The target is a bacterial late embryogenesis abundant protein of the LEA-2 subgroup, or possibly one domain of it. Its binding site is a largely hydrophobic surface formed by strands, loops and a short helix, with some charged residues among them.

Target sequence: MYKFLSLVAALLVLSSCTFYEPEFRGGESISDVKLEGKELHLRAGAKVYNPNGYAIKVKPSTLDIFVNEEFMGQVHLDKKFKMKAKQETMIDAPLTATLADGAMFRAMRLAGEENVTVRMQGKVKAGVWFVSKKVDVNESRSLNAMNLNLNL

The starting binder is an 87-residue minibinder with two helices joined by a glycine-rich linker.

Starting sequence: MSFRERLFDMAIIVVLILLILMLKQFKEEVREIKKKLKDGGGGGGGGGGGGAGILRIILEMLDAAIDRLKSYKKRYKEELKESKKNN

The two are predicted to dock like this:
Amino acid sequence: MYKFLSLVAALLVLSSCTFYEPEFRGGESISDVKLEGKELHLRAGAKVYNPNGYAIKVKPSTLDIFVNEEFMGQVHLDKKFKMKAKQETMIDAPLTATLADGAMFRAMRLAGEENVTVRMQGKVKAGVWFVSKKVDVNESRSLNAMNLNLNL
Amino acid sequence: MSFRERLFDMAIIVVLILLILMLKQFKEEVREIKKKLKDGGGGGGGGGGGGAGILRIILEMLDAAIDRLKSYKKRYKEELKESKKNN
Repeated sequence: MYKFLSLVAALLVLSSCTFYEPEFRGGESISDVKLEGKELHLRAGAKVYNPNGYAIKVKPSTLDIFVNEEFMGQVHLDKKFKMKAKQETMIDAPLTATLADGAMFRAMRLAGEENVTVRMQGKVKAGVWFVSKKVDVNESRSLNAMNLNLNL
Repeated sequence: MSFRERLFDMAIIVVLILLILMLKQFKEEVREIKKKLKDGGGGGGGGGGGGAGILRIILEMLDAAIDRLKSYKKRYKEELKESKKNN
């Protein structure tokens, strides 16, 4: 009994040790866009293949948005979604973006800025099986640069 | 193009949509203020030009900012399409 359970446990560990990035398979869409005061509601869609032998869950999370290092607001994932193991999933993620006070004035100044850089910062809650973890996000991209890759 | 890079590009499109819609909403508010100044000030004549002139400049700045953001949005959408062709 003990030896069989140890073998099964070792096999499960081996099968779960490697993480392969999900793959976009098309169907990227932004839909149901509605602006209510300072809140933008929308649905982000994509077809995503999860090559892993385990499902990946993304839980409701919030990211802060900065433009040229000035706080503009937040984007919130309203509902969890799951990428099923070894298959394509049509993701339909409801998002709420909220403007910070004064963001409209700061956005007007973008017409006069030579460079525009967007930074997203926060923690994304992700789960695999029974393990849940907050993944730090601090990513920035200049909108003036085409094909700039920030692979970290 | 990696998964993280594509995800970030989609997120940038969401941010650009937010900014574009916000600026369009503000533009309409400014346009309504300008219309009220024109209607309310019509009896007096000469004085209304200064206020309307400033609001016209603000509307031009808003149009420029919206156009710039739409240009960025178009580029990122084209980048996503180009990445799919390279699969």

All structures and outcomes here are predictions from computer models, and none has been checked by experiment. Each candidate makes substitutions in the binder and is compared with the baseline, the best design up to that point.

## Candidate 1

Problem: What happens with I12H and V14F in the first helix, and R68L and K84L in the second?

Solution: Predicted binding is weaker, and the model cannot place the binder reliably. In the baseline, I12 lies against target R141 and L143, V14 meets target L42, and R68 hydrogen-bonds to the target backbone at L110, E113 and E114. Leucine's side chain cannot make those bonds, though any of the substitutions could be responsible.

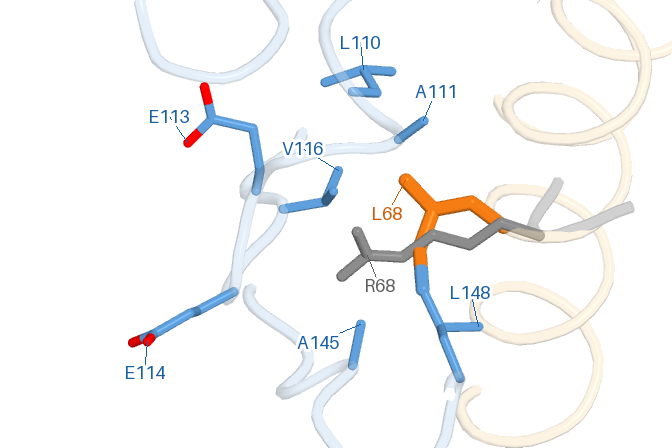
R68L near target L110, E113 and E114, with the old side chain gray, the new one orange and target residues blue. Here and below, any dashes link polar atoms that lie close in one sampled model; the discussion ignores those that don't recur across predictions.

## Candidate 2

Problem: How do F3V, E5A, F8Q and L16V affect the first helix?

Solution: The candidate underperforms in silico, with no dependable binding position. Baseline F3 covers target E21, P22 and F24, and F8 rests on target M120 and E139 to R141, while E5 and L16 only graze the target. Shrinking one aromatic residue and making the other polar may cost hydrophobic contact.

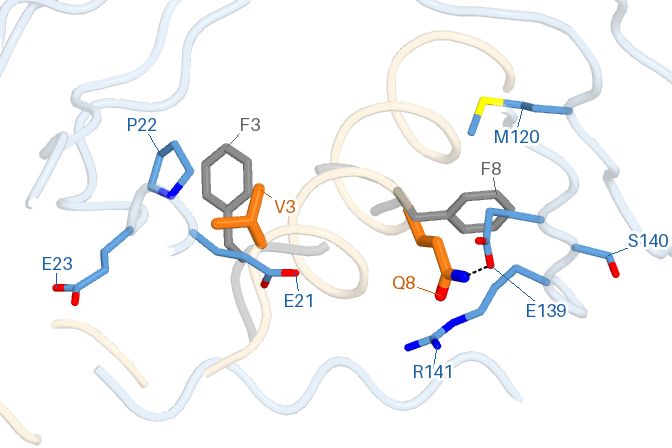
F8Q and F3V near target E21, P22, M120 and R141.

## Candidate 3

Problem: What do A65D and R75L do in the second helix?

Solution: Predicted affinity is much lower, and the complex is uncertain. A65 sits at the edge of target A107, M108 and A111, a nonpolar patch likely to be inhospitable to aspartate. R75L also removes a side chain that hydrogen-bonds to the backbone of target L143, so the effects cannot be separated.

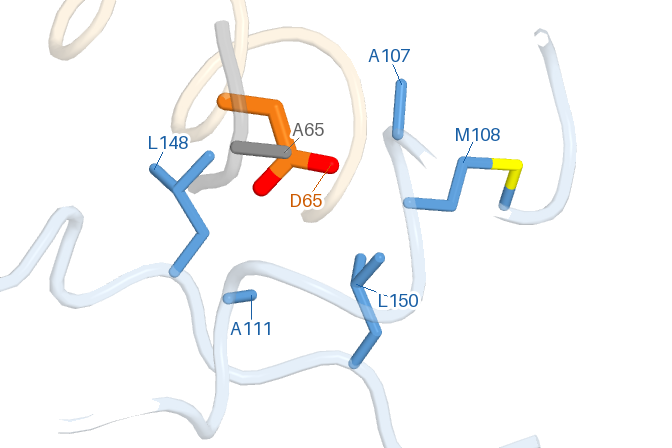
A65D beside target A107, M108 and A111.

## Candidate 4

Problem: How does the binder fare with I17H, L21I, R68E and N87V?

Solution: It comes out behind in the prediction and has no reliable placement. Baseline I17 touches target I30, a nonpolar partner less suited to histidine, while L21 and N87 make little or no contact. Glutamate at 68, like leucine earlier, cannot donate arginine's hydrogen bonds, which is one possible cause.

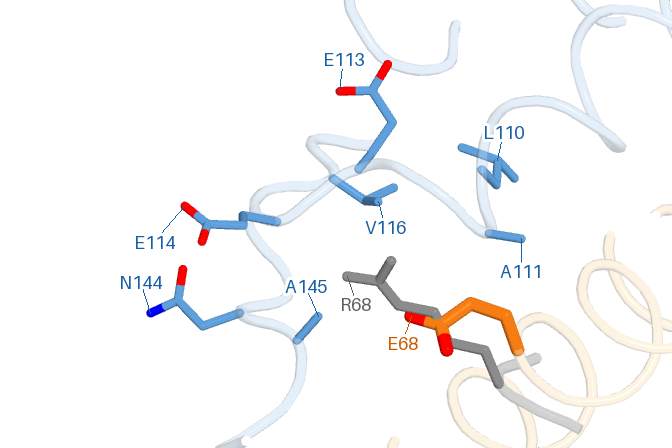
R68E near target L110, E113 and E114.

## Candidate 5

Problem: What follows from R4H, F8Y, D9L and V14I in the first helix?

Solution: The candidate is predicted to bind much more weakly, and its position is unresolved. D9L removes the charge that forms a salt bridge with target R141, F8Y adds a hydroxyl near target M120, and V14I adds bulk beside target L42. No single cause can be picked out.

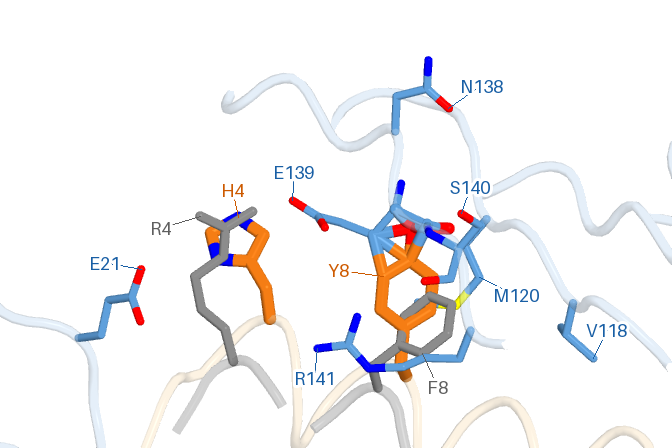
F8Y and R4H near target E21, M120, E139 and R141.

## Candidate 6

Problem: Does R6K alone make a difference?

Solution: Predicted binding is essentially unchanged, so the baseline stays. Lysine lies against target F24 as arginine does, and both offer a long aliphatic stem with a positive tip. Elsewhere, binder R75 loses contact with target M146 at no evident cost.

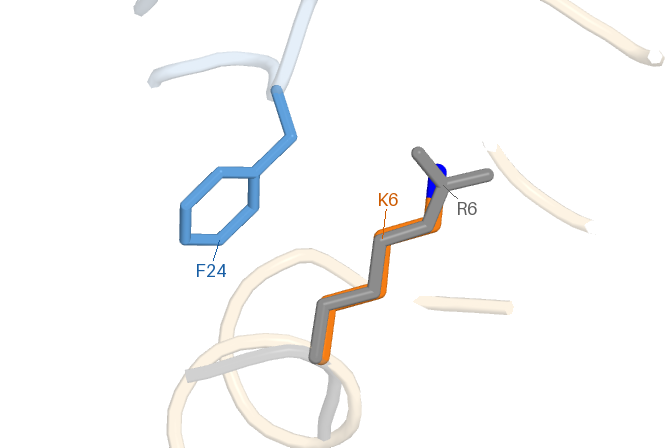
R6K beside target F24.

## Candidate 7

Problem: What is the effect of M22S in the first helix?

Solution: It outperforms in silico and becomes the baseline. Methionine presses against target L99 and M104, whereas serine only brushes them and L35. Meanwhile binder I17, R75 and Y76 gain contacts with target L40, N147 and M146, respectively, although R75 loses its backbone hydrogen bond. The smaller side chain may let the helices settle more favorably.

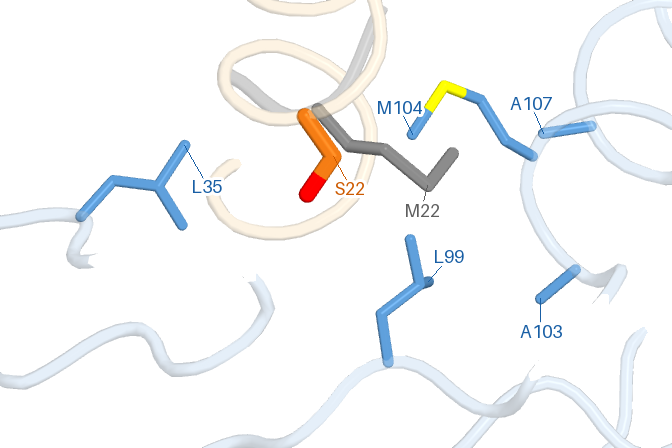
M22S among target L35, L99 and M104.

## Candidate 8

Problem: With S22 in place, how do F8V and V14I perform?

Solution: Predicted binding is far weaker, with no trustworthy arrangement of the complex. Valine offers less surface than F8 to target M120 and the strand from E139 to R141, and isoleucine needs more room than V14 beside target L42. Either change, or their combination, could be the cause.

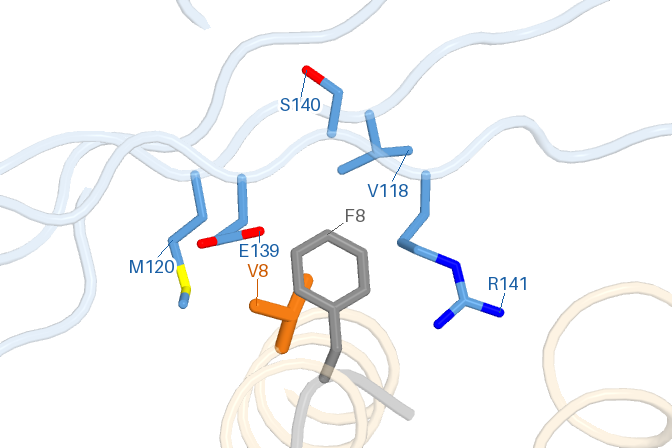
F8V near target M120, E139 and R141.

## Candidate 9

Problem: What comes of combining L7A, F8Y, L23Y and I58L?

Solution: The candidate falls far behind in the prediction. The tyrosines do hydrogen-bond to the target backbone, Y8 at V118, E139 and R141, and Y23 at M104 and M108. However, A7 nearly loses the contact with target F24, binder I12 leaves target L143, and binder F26 and A65 leave target M108. The added bonds apparently do not compensate for lost hydrophobic packing.

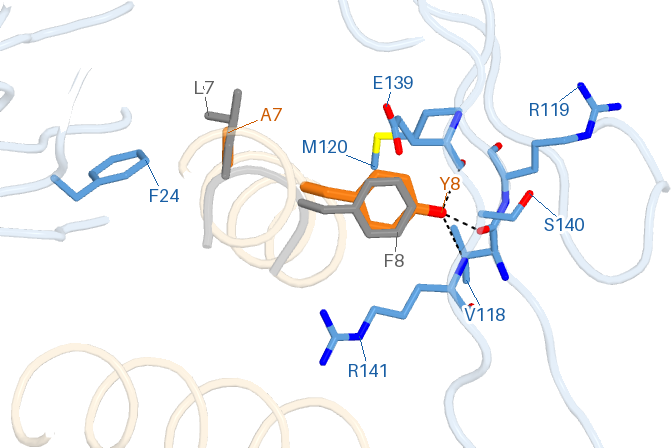
F8Y and L7A near target F24, V118, E139 and R141.

## Candidate 10

Problem: What happens when R6L accompanies K84A?

Solution: Predicted affinity is lower. L6 keeps target F24 and reaches A46, but lacks the salt bridge R6 makes with target E28 in this baseline. Position 84 shifts from target E28 to F24. The binder's N-terminus also rearranges, with M1 engaging target F24 while F3 and L7 lose it, which may be a poor exchange.

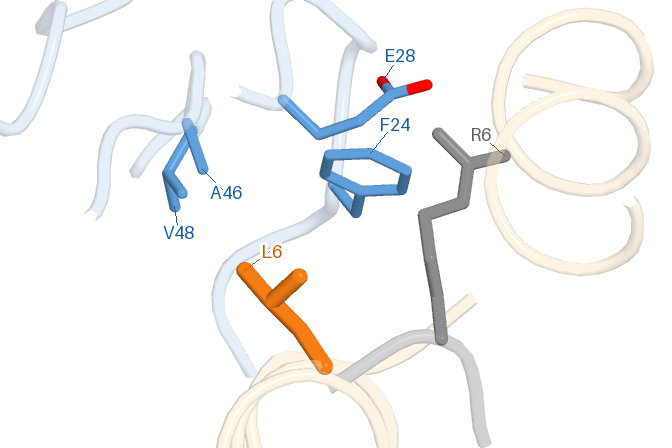
R6L near target F24, E28 and A46.

## Candidate 11

Problem: How do M10S, A11F, I17V and A65D work together?

Solution: They underperform by a wide margin in silico, and the binder's placement is uncertain. M10S and I17V trim side chains that touch target F24 and E28, and I30 and L40, respectively. A11F may crowd target M120, and A65D again puts a charge beside target M108. Each is a plausible contributor.

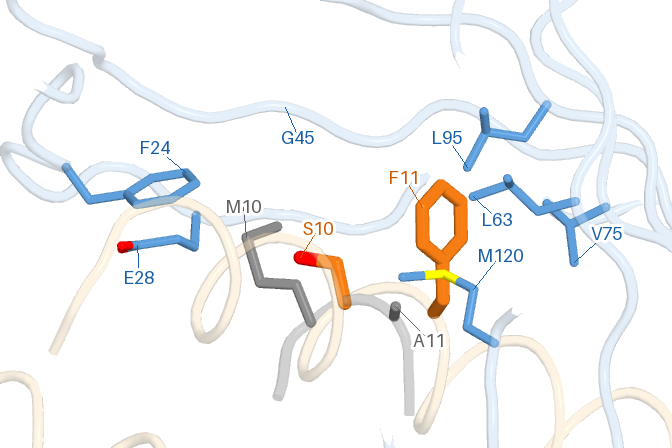
A11F and M10S near target F24, E28 and M120.

## Candidate 12

Problem: What results from F8V, A11I, L37A and A65L?

Solution: Predicted binding is stronger, and all these substitutions join the baseline. V8 retains target M120, E139 and R141, I11 brings a larger hydrophobic group to M120, and position 65 moves from target M108 to L110. Position 37 has no lasting target contact. Elsewhere, binder R75 regains its backbone hydrogen bond and D9 loses its salt bridge.

A larger residue at 11 may complement a smaller one at 8, but no substitution is isolated. Since valine can serve at 8, more suspicion falls on V14I in candidate 8.

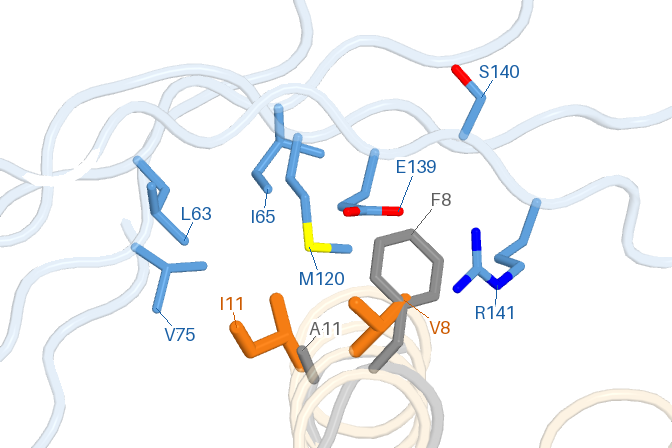
F8V and A11I near target M120, E139 and R141.

## Candidate 13

Problem: How does this baseline respond to V14L, L23M, Q25V and Y72L?

Solution: It is predicted to bind far more weakly, and the model settles on no clear complex. Y72L removes a ring that lies against target V116 and L143, along with a hydrogen bond to N144. V14L adds bulk near target L42. Every enlargement of V14 has accompanied a predicted loss, suggesting limited room, though always alongside other changes.

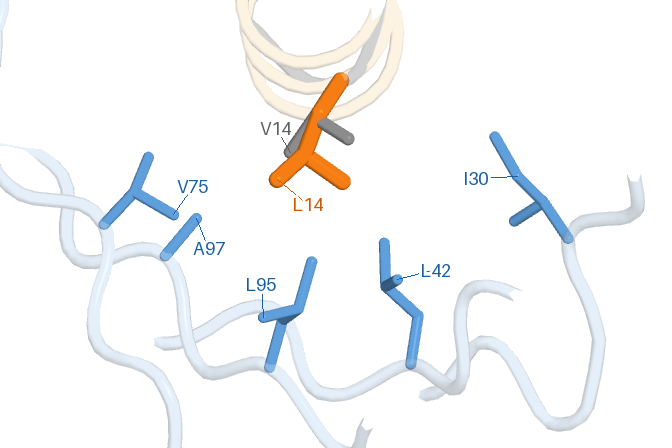
V14L among target I30, L42, L95 and A97.

## Candidate 14

Problem: What do L19Y in the first helix and E79D in the second bring?

Solution: Predicted affinity is much lower. L19 only skims target L99 and A107, while Y19 makes firmer contact with target M72 and L99. D79 just reaches target M146. Yet binder F3, F26 and Y72 lose target V48, M108 and V116, respectively, so the bulky ring may displace the binder.

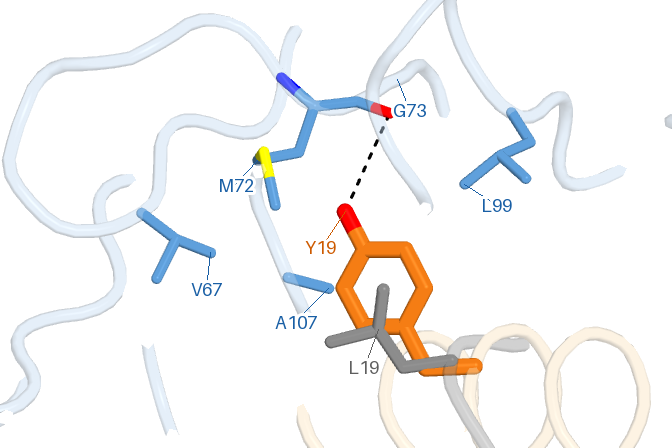
L19Y near target M72, L99 and A107.

## Candidate 15

Problem: How does L21P alone affect the first helix?

Solution: The candidate comes out far behind in the prediction. Proline keeps the contact with target L35, and the small shifts elsewhere hardly explain the result. It lacks the backbone NH needed for helical hydrogen bonding, so it probably destabilizes or bends the helix carrying most of the interface.

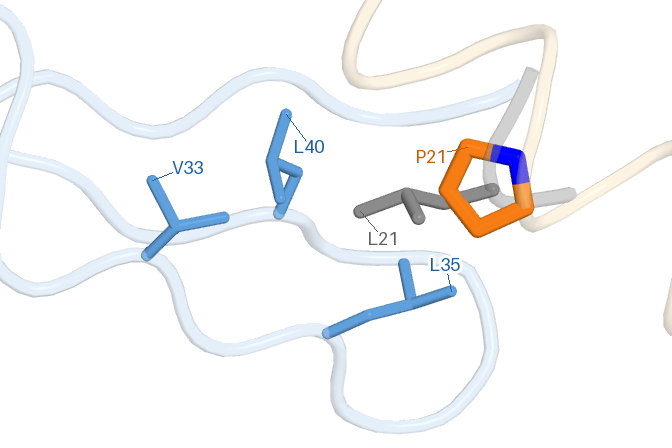
L21P near target V33, L35 and L40.

## Candidate 16

Problem: What happens when D9T is paired with E79K?

Solution: The candidate is predicted to bind more tightly and becomes the baseline. Neither position touches the target consistently, before or after. Binder M10 loses target F24, F26 loses target M104, and R75 loses its backbone hydrogen bond, so the contacts do not explain the gain. The binder's more positive charge might play a part.

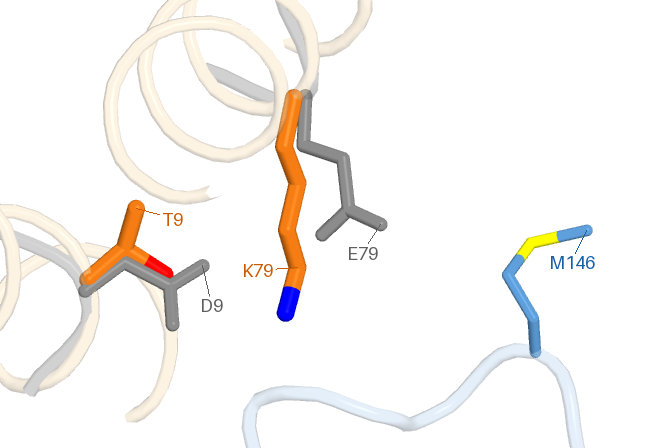
E79K and D9T, shown with target M146.

## Candidate 17

Problem: What does Y76Q do on its own in the second helix?

Solution: Predicted binding is much weaker, and no binding position is reliable. Baseline Y76 rests against target L143. Glutamine is smaller and lacks a flat hydrophobic face, so this single substitution suggests that the ring helps anchor the second helix.

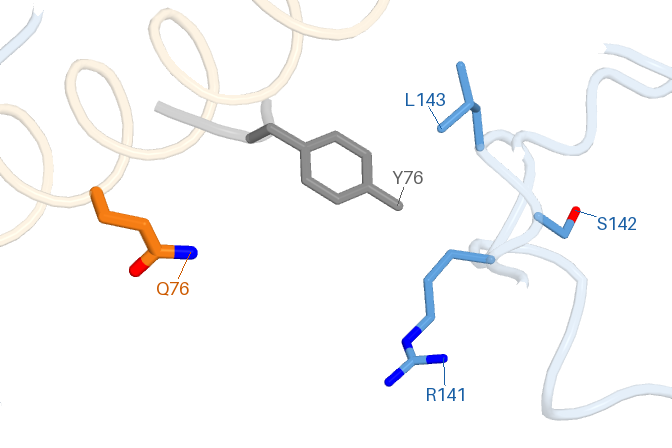
Y76Q laid onto the earlier design's pose, near target R141, S142 and L143.

## Candidate 18

Problem: How do R6F and Y72F compare with the baseline?

Solution: Predicted affinity is about the same, and the baseline is kept. F6 touches target F24 and A46 without the salt bridge to E28. F72 still meets target V116, L143 and N144, without the hydrogen bond. Binder M10 gains target I30, while F3 and L7 lose target F24. Both polar interactions look dispensable here, although opposing effects could cancel.

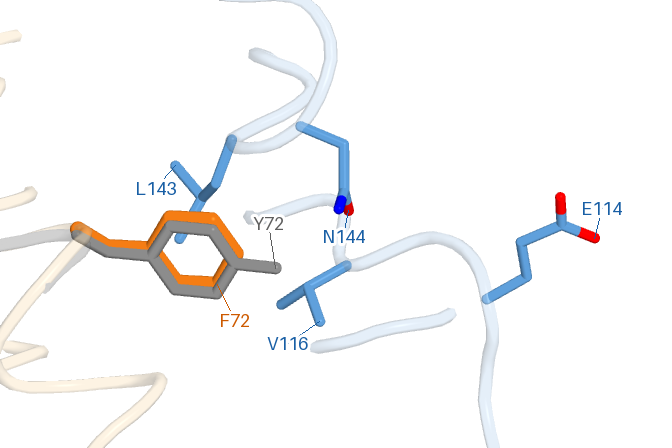
Y72F near target V116, L143 and N144.

## What the target wants from a binder

The best design is candidate 16, which carries F8V, D9T, A11I, M22S, L37A, A65L and E79K. It far outperforms the start in silico, and its interface is modelled with confidence.

Final sequence: MSFRERLVTMIIIVVLILLILSLKQFKEEVREIKKKAKDGGGGGGGGGGGGAGILRIILEMLDALIDRLKSYKKRYKEKLKESKKNN

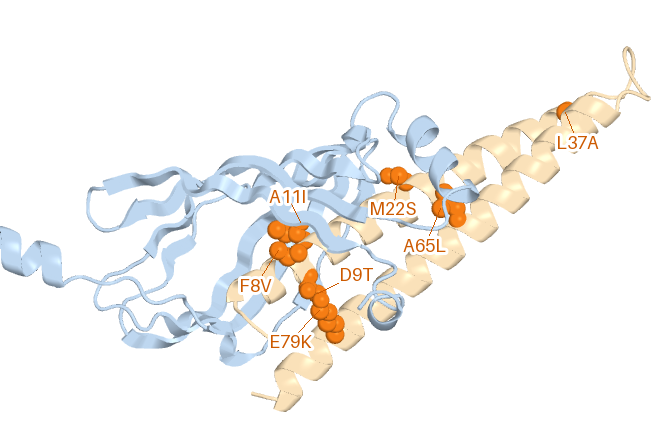
The whole final complex, with the target pale blue, the binder pale orange and side chains that differ from the start as orange spheres.

The predictions favor an unbroken first helix with a closely fitted hydrophobic face. Binder F3 and L7 cover target F24, V8 and I11 meet target M120, and V14, V15, I17 and L18 lie against target L42, I65, I30, L40 and L99. At position 22, small serine is preferred to methionine. Salt bridges from binder R4, E5 and R6 to target E139, R141 and E28 border this face, though position 6 appears tolerant.

On the second helix, the predictions favor tyrosine at 76 against target L143 and an aromatic ring at 72 against target V116 and L143. Leucine at 65 beside target L110 and arginine at 68, bonding to the target backbone, also appear suitable, though neither is tested alone.

The clearest changes to avoid are proline at 21 and glutamine at 76. Evidence from combined substitutions also argues against larger residues at 14, tyrosine at 8 or 19, aspartate at 65 and the loss of R68. Overall, the predictions favor side chains sized to their space, since a new local contact can come at the expense of packing elsewhere.